Designing a minibinder against a WYL domain-containing protein

A tryptophan stood out in this binding site, on a helix that also presented a glutamate, a leucine and a methionine. The target was a WYL domain-containing protein from Dorea, possibly a single domain of it, and the binder was a helical minibinder of 63 residues. All structures and binding effects described here were predicted by computation, and none was measured.

Target sequence: MSTPHKEKLIRVFQLFQTTDEKTPMNAVQVSQKLEEEYGMENVHRTSIYDDVRLLQSCGYPIKQAENSHKGWYMEKHLLEDWEIKLMLDSVQQARCVSVHDANEIRNKLLNLTSQRGRSRLISSSHF

Starting binder: SLYRETSLKKANIIKKLAEGAAAEPSGLTKADLKKLVRMLSNVSYGQVDDESRRIIDAAKASV

Here is the predicted structure of the unmutated complex.
């Protein structure tokens, strides 16, 4: 069955979406997160190296940190933080959808950037 | 004008989301993108130019 390998690749990709140059992630940290968040035990470091290489070959800008022991990070995301902020401001001001729907969309927009980007956007979004 | 420039930026962002979000594990659905287009269309009274509206509507149609 290919589903465990394909799921792992997707989860590795999602973990790197949380990274940026200031908060890279190495293979040990990826393995720990896979176990903690998704129950994937005994993931070998070479399997994570293979996943990173595969994502890079698909054109995702995963770069090695300056200190190679710190691992890798996603250099660019689908949207810049200012683009996400512009969308968040529109969601905050909109009157045409329920609060529940607006909050769901707000949370999904925040998932498009790194964890540090998320924190900055949340702190700048309070009115 | 600043309003026109902001509307063009919003339209471009929706286009990026419509083209890219299905390939990214963002969780944004087609229904979510349609709601975003509606939110963007209702932000400013009387200042949305026809080009920005057309781009937003095209992004909505592609969702």
């Amino acid at each position: 069955m290919s589903t465990p390998h394909k799921e792992k690749l997707i989860r590795v990709f999602q973990l790197f979406q949380t990274t940026d140059e200031k908060t890279p992630m190495n293979a040990v940290q990826v393995s720990q997160k896979l176990e903690e968040e998704y129950g994937m035990e005994n993931v070998h470091r070479t399997s994570i190296y293979d996943d990173v290489r595969l994502l890079q070959s698909c054109g995702y800008p995963i770069k090695q940190a300056e200190n190679s022991h710190k691992g890798w990070y996603m250099e660019k995301h689908l949207l810049e933080d200012w683009e996400i902020k512009l969308m968040l401001d529109s969601v905050q001001q909109a009157r045409c959808v329920s609060v529940h729907d607006a909050n769901e969309i707000r949370n999904k927009l925040l998932n498009l950037t790194s964890q540090r980007g998320r924190s900055r956007l949340i702190s700048s979004s309070h009115f | 004008s600043l309003y026109r420039e902001t509307s063009l930026k919003k339209a471009n962002i929706i286009k990026k989301l419509a083209e890219g979000a299905a390939a990214e594990p963002s969780g944004l659905t087609k229904a979510d993108l349609k709601k975003l287009v509606r939110m963007l269309s209702n932000v400013s009274y009387g200042q949305v130019d026809d080009e920005s509206r057309r781009i937003i509507d095209a992004a909505k149609a592609s969702v």

At the start, the binder's first helix lay against target Leu79, Trp82, Glu83, Leu86 and Met87. The loop after it reached target Phe13 and Gln14, and the second helix met target residues from Met87 to Lys108. Each candidate was made by editing the best design so far.

Predicted affinity fell sharply after G20D/E24K, with the starting design as reference. Binder Gly20, in the first helix, had grazed target Leu78, while Glu24, in the binder's loop, had rested on target Phe13 and hydrogen-bonded to target Gln17. The candidate could not be placed reliably on the target, and the effects of the two charge changes could not be separated.

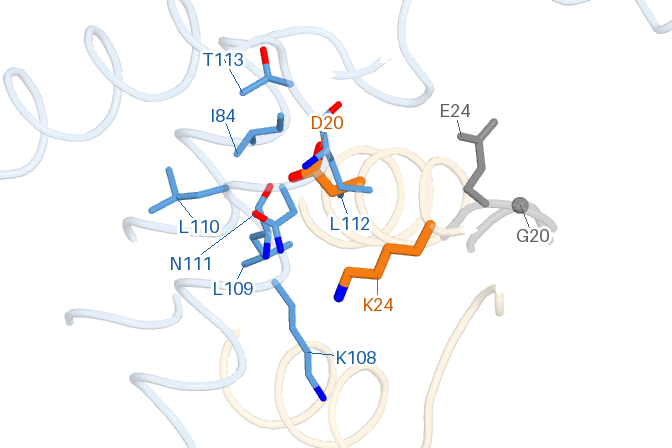
G20D/E24K laid onto the earlier pose, with old side chains gray, new ones orange, and target residues including Ile84, Lys108 and Leu112 blue. Throughout, dashed lines are the polar contacts of just the one model drawn; the text follows the consensus of the predictions, so the two can differ.

Swapping in L17K/L28M gave a much weaker predicted binder. Leu17 of the first helix had leaned on target Leu79, and Leu28 of the second on target Lys108. No dependable complex emerged. A charge beside a target leucine was a plausible cause, though the methionine may have contributed.

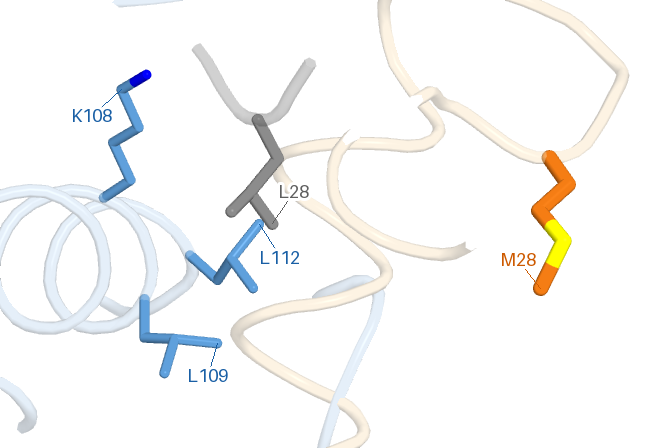
L28M laid onto the earlier pose, with target Lys108, Leu109 and Leu112.

Next to the starting design, the G20A/L36E candidate was predicted to bind far worse. Binder Gly20 had only brushed target Leu78, and Leu36, in the second helix, had lightly touched target Val91, Ile105 and Leu109. The binding mode became uncertain. Burying a carboxylate among such nonpolar groups is costly, which may explain the loss, although neither edit was tried alone.

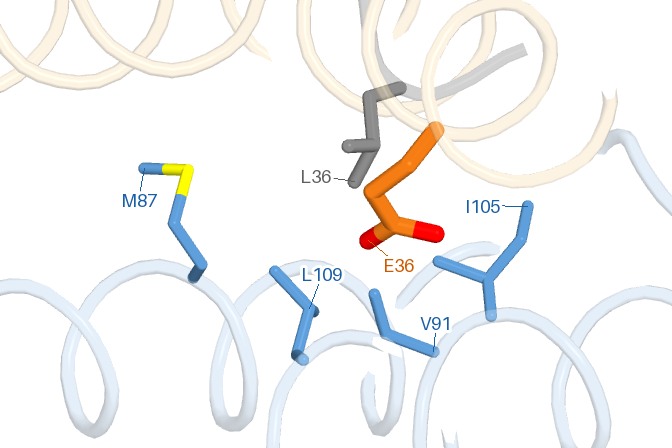
L36E laid onto the earlier pose, with target Met87, Val91, Ile105 and Leu109.

Computed affinity dropped steeply following L17N/E24F. The edits put a polar amide where the binder had met target Leu79, and an aromatic ring where it had hydrogen-bonded to target Gln17. No trustworthy pose remained. As with lysine earlier, a polar group at binder position 17 may have suited its leucine neighbour poorly.

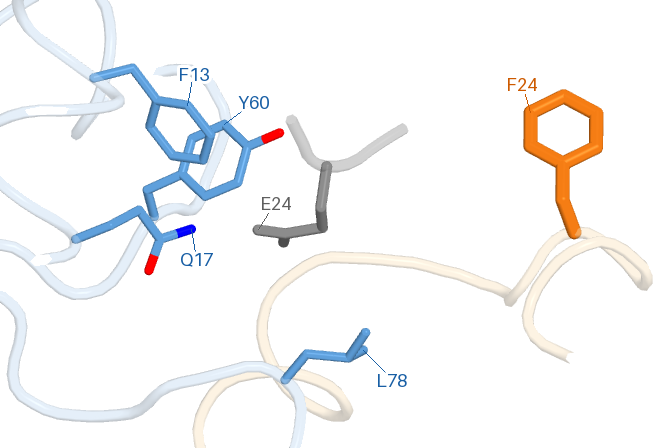
E24F laid onto the earlier pose, with target Phe13, Gln17, Tyr60 and Leu78.

With E24L/P25S swapped in, the binder ended up weaker in the prediction. Its loop residues Glu24 and Pro25 had both rested on target Phe13, the proline also on target Gln14. The new leucine merely skimmed target Gln14, and the serine skimmed target Phe13, Gln17 and Leu112. Losing both a hydrogen bond and proline's rigidity may have loosened the loop.

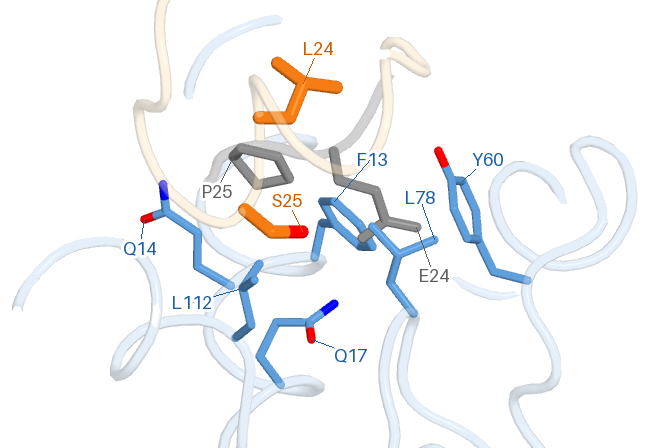
E24L/P25S with target residues including Phe13, Gln14, Gln17 and Leu112.

Compared with the starting design, the K10A candidate was expected to bind worse. In the first helix, Lys10 had lain across target Leu86 and Met87 and hydrogen-bonded to target Ser90. Alanine kept only faint contact with the first two. Lysine seemed to do two jobs here, packing with its carbon chain and bonding with its tip.

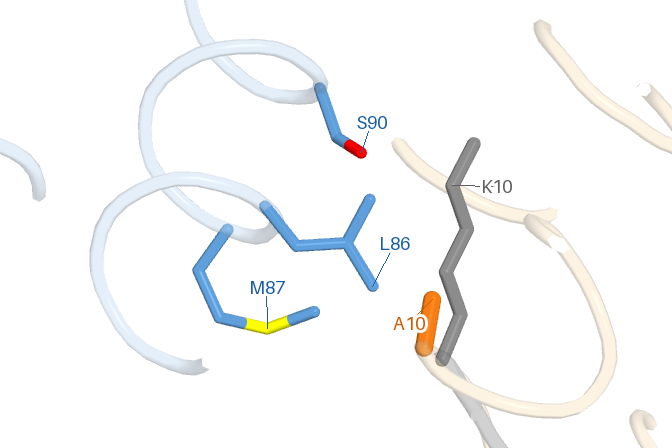
K10A with target Leu86, Met87 and Ser90.

Modelled affinity decreased greatly after L36R. The binder's leucine had sat loosely among target Val91, Ile105 and Leu109, and with arginine there was no convincing placement. Both charges had now fared badly at this position, suggesting that it needed a nonpolar side chain despite its light contacts.

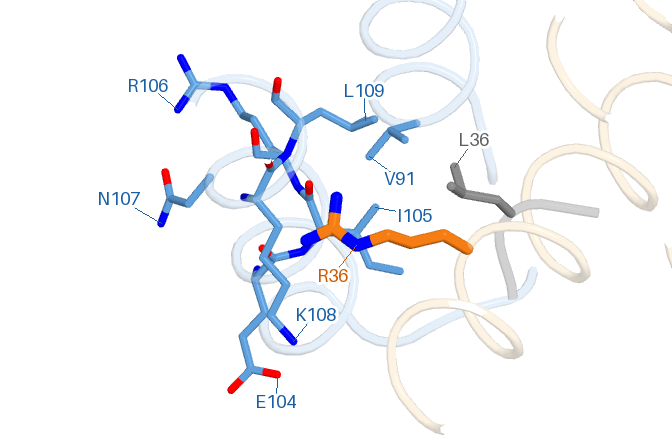
L36R laid onto the earlier pose, with target residues including Val91, Ile105, Lys108 and Leu109.

Introducing D32N/M39R left a far weaker predicted binder. In the second helix, Asp32 had formed a salt bridge with target Lys108, and Met39 had nestled against target Val91, Ala94, Cys96 and Val97. The candidate had no reliable pose. Losing the charge pair, putting arginine on a nonpolar patch, or both could have been responsible.

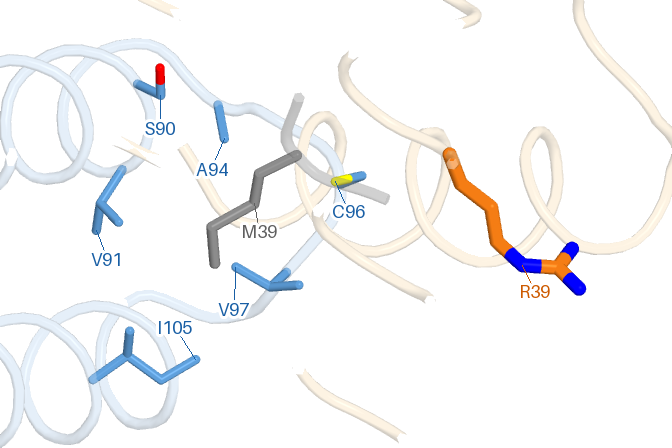
M39R laid onto the earlier pose, with target residues including Val91, Ala94, Cys96 and Val97.

Next to the starting design, the K16R candidate bound worse in the model. Lys16 of the first helix had combined a salt bridge to target Glu83 with packing against target Leu79. Arginine kept the bridge but lost the packing, and target Leu86 traded binder Lys10 for binder Lys9. Preserving the charge was apparently not enough.

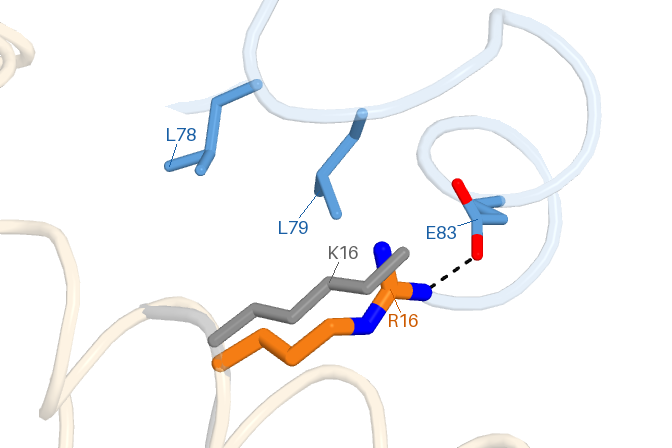
K16R with target Leu78, Leu79 and Glu83.

Predicted affinity declined following P25A/L28V. Binder Ala25 still met target Phe13 and replaced proline's packing on target Gln14 with a backbone hydrogen bond, while binder Val28 stayed on target Lys108. Elsewhere, binder Ala22 reached target Phe13 and binder Met39 left target Cys96. These mixed changes did not clearly explain the decline.

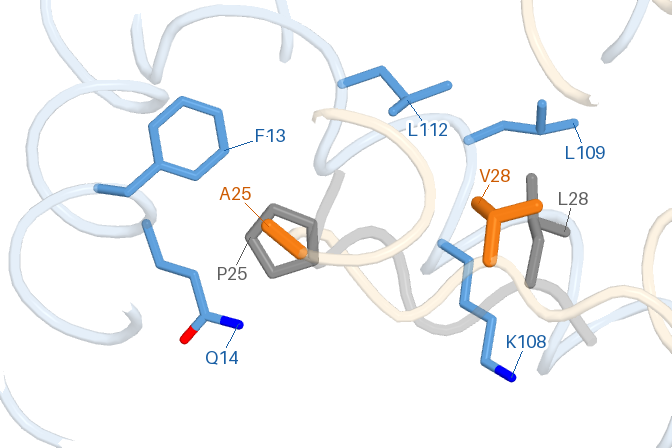
P25A/L28V with target Phe13, Gln14, Lys108, Leu109 and Leu112.

Swapping in E24I produced a stronger predicted binder. The loop residue gave up its hydrogen bond to target Gln17 but kept target Phe13 and added target Leu78 and Leu112. Isoleucine probably fitted this nonpolar cluster well. Leucine and phenylalanine had brought no gain here, but each had come with a second edit. E24I was carried forward in the best design so far.

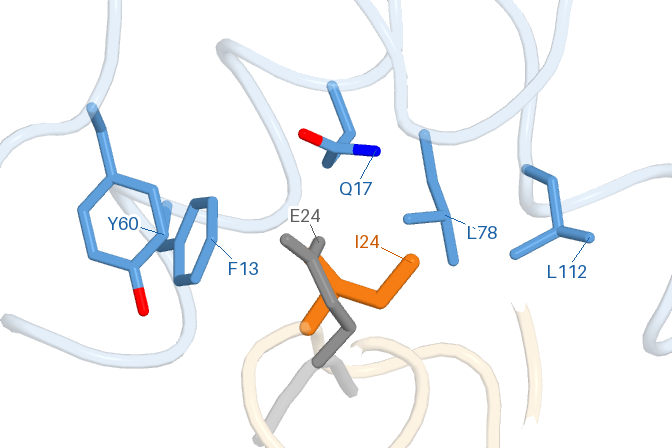
E24I with target Phe13, Gln17, Tyr60, Leu78 and Leu112.

Beside this new best design, the V43I candidate was predicted to bind worse. Val43, in the second helix, had touched target Gln93, and isoleucine additionally reached target Ser90 and Ala94. Binder Asp32 also gained packing against target Lys108. The added contacts offered no explanation for the loss.

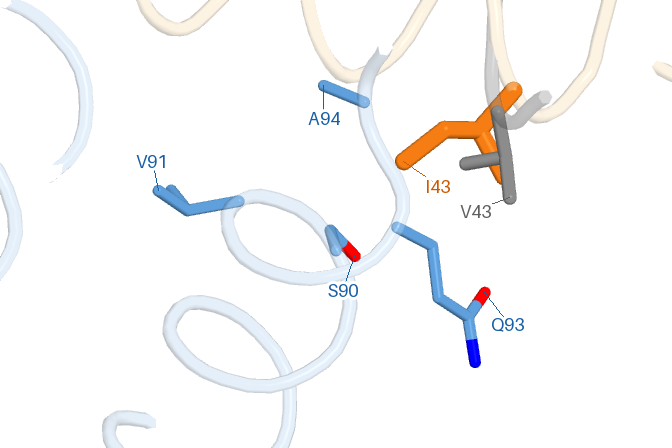
V43I with target Ser90, Val91, Gln93 and Ala94.

Computed affinity increased following L28E/V43I, with the best design so far as reference. Binder Leu28 had lain against target Lys108 and Leu112, whereas glutamate made no lasting contact, and the pose shifted. Binder position 43 moved from target Gln93 onto target Ser90, Val91, Ala94 and Val97. Binder Leu33 gained target Leu78, and binder Lys35 formed a salt bridge with target Glu104, while the loop lost contacts with target Phe13, Tyr60 and Leu78. Since V43I alone had been unfavorable, L28E made the difference in this background, perhaps by letting the second helix reseat. Both edits were kept.

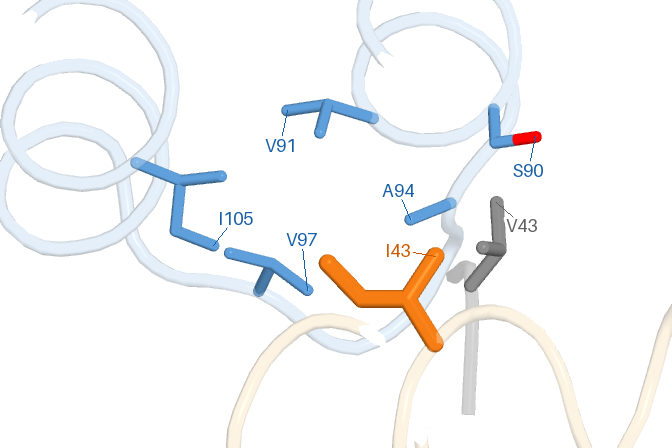
V43I with the old binder laid onto the new pose, and target Ser90, Val91, Ala94, Val97 and Ile105.

With L17F swapped in, the binder came out much weaker in the prediction. Its Leu17 had met target Leu79, and the ring also reached target Leu78, Leu109 and Leu112, but binder Leu36 lost target Ile105. The larger side chain may have crowded the space where the second helix sat.

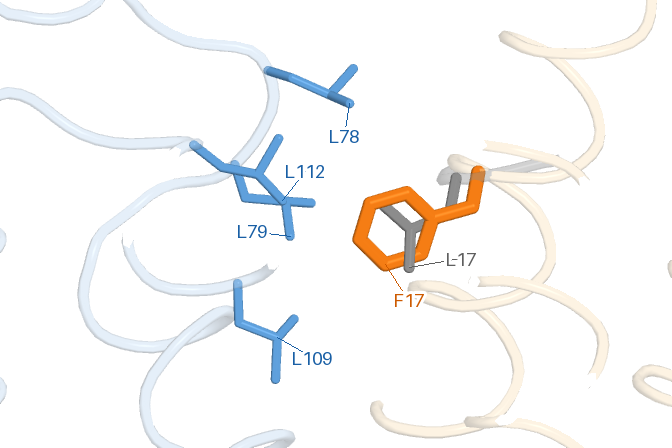
L17F with target Leu78, Leu79, Leu109 and Leu112.

Next to the best design so far, the D32S/L40T candidate was expected to bind about equally well. In the second helix, Ser32 replaced the salt bridge to target Lys108 with a hydrogen bond, and Thr40 kept target Met87 but lost target Ile105 and Leu109. Binder Met39 gained target Glu104, while binder Gln47 let go of target Ser90. The interface seemed to absorb these exchanges, and the edits were not retained.

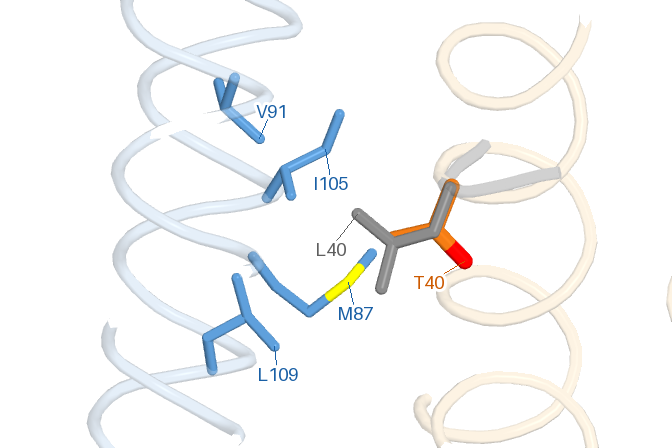
L40T with target Met87, Val91, Ile105 and Leu109.

Modelled affinity went down after K9S/I13L, both in the first helix. Binder Lys9 had lain against target Trp82, which serine hardly reached. Binder Leu13 kept isoleucine's contacts with target Leu79, Glu83 and Met87 but missed target Leu86. Thinner packing along this helix was a likely cause, even though binder Leu33 gained target Leu112.

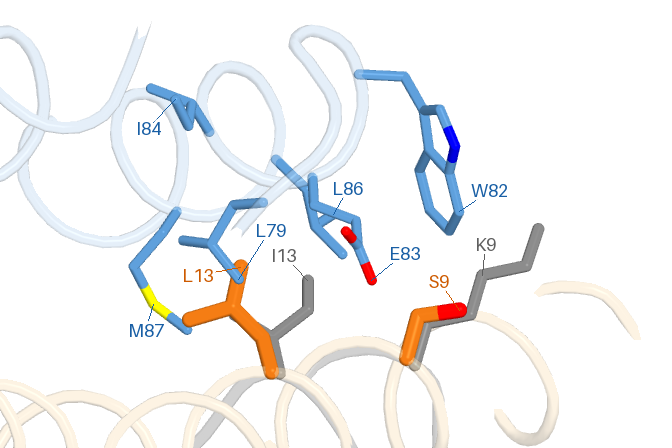
K9S/I13L with target residues including Leu79, Trp82, Glu83, Leu86 and Met87.

Swapping in Q47E left predicted binding much like that of the best design so far. Gln47, in the second helix, had packed against target Ser90 and hydrogen-bonded to its side chain and backbone. Glutamate held no stable contact, binder Ile43 lost that serine too, and binder Leu40 lost target Leu109. The hydrogen bonds apparently added little, perhaps because water could replace them. The edit was not kept.

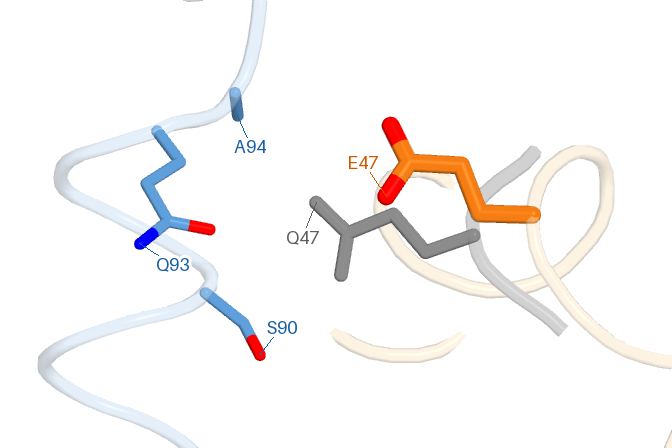
Q47E with target Ser90, Gln93 and Ala94.

Against the best design so far, the P25L/A58K candidate was predicted to bind far worse. Neither Pro25 in the binder's loop nor Ala58 in its third helix had been in steady contact with the target, yet no credible complex resulted. Contacts could not explain this, though an effect on the binder's own shape was possible.

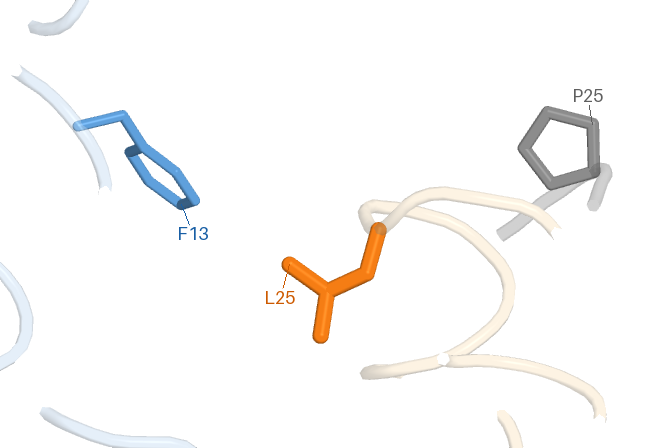
P25L laid onto the earlier pose, with target Phe13.

Predicted affinity rose following I24E/S44A. Binder Ile24 had no persistent contact in the shifted pose, and the restored glutamate only grazed target Phe13. Position 44, in the second helix, had no steady partner before or after, while binder Met39 gained target Glu104. The contacts explained little. Glutamate may have suited a now exposed loop, and alanine favors helices, but neither edit was isolated. Both were kept.

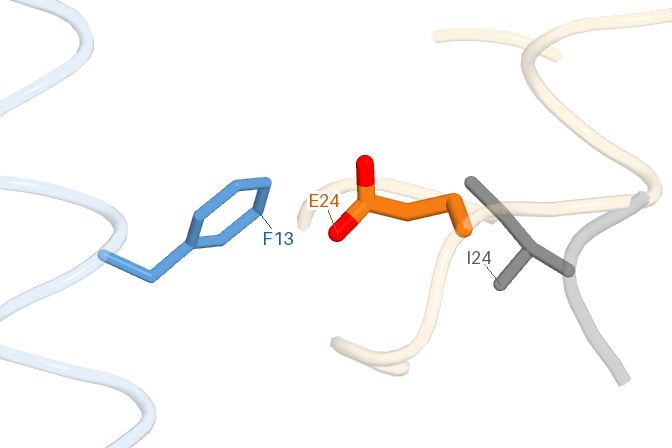
I24E with target Phe13.

That candidate was the best design overall, with a confidently modelled interface and far better predicted binding than the start. Because binder position 24 had returned to glutamate, its net edits were L28E/V43I/S44A.

Final binder: SLYRETSLKKANIIKKLAEGAAAEPSGETKADLKKLVRMLSNIAYGQVDDESRRIIDAAKASV

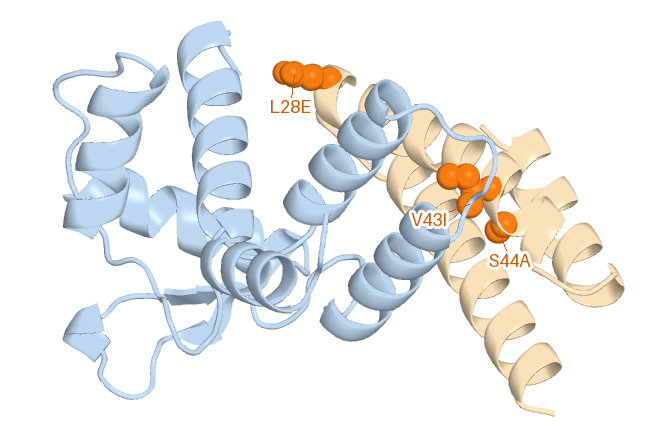
The whole final complex, with the target pale blue, the binder pale orange, and side chains that differ from the start as orange spheres.

The predictions favored a binder that covered this target's nonpolar surface with two helices. On the first helix, they favored Lys9 against target Trp82, Lys10 across target Leu86, Met87 and Ser90, and Ile13 among target Leu79, Leu86 and Met87. Binder Lys16 paired with target Glu83, and binder Leu17 gave target Leu79 a nonpolar partner of moderate size.

On the second helix, they favored nonpolar side chains: Leu33 on target Leu78, binder Leu36, Met39 and Leu40 around target Ile105, and binder Ile43 by target Val91, Ala94 and Val97, the last only alongside binder Glu28. Binder Asp32 and Lys35 supplied salt bridges to target Lys108 and Glu104, although D32S/L40T was tolerated, as was Q47E. The preferred residue at loop position 24 seemed to depend on the pose.

The predictions disfavored charge at binder position 36, an aromatic ring at 17, alanine at 10 and arginine at 16. Less certainly, since the edits came in pairs, they also disfavored polar residues at binder position 17, arginine at 39, and replacing the binder's Gly20 or Pro25.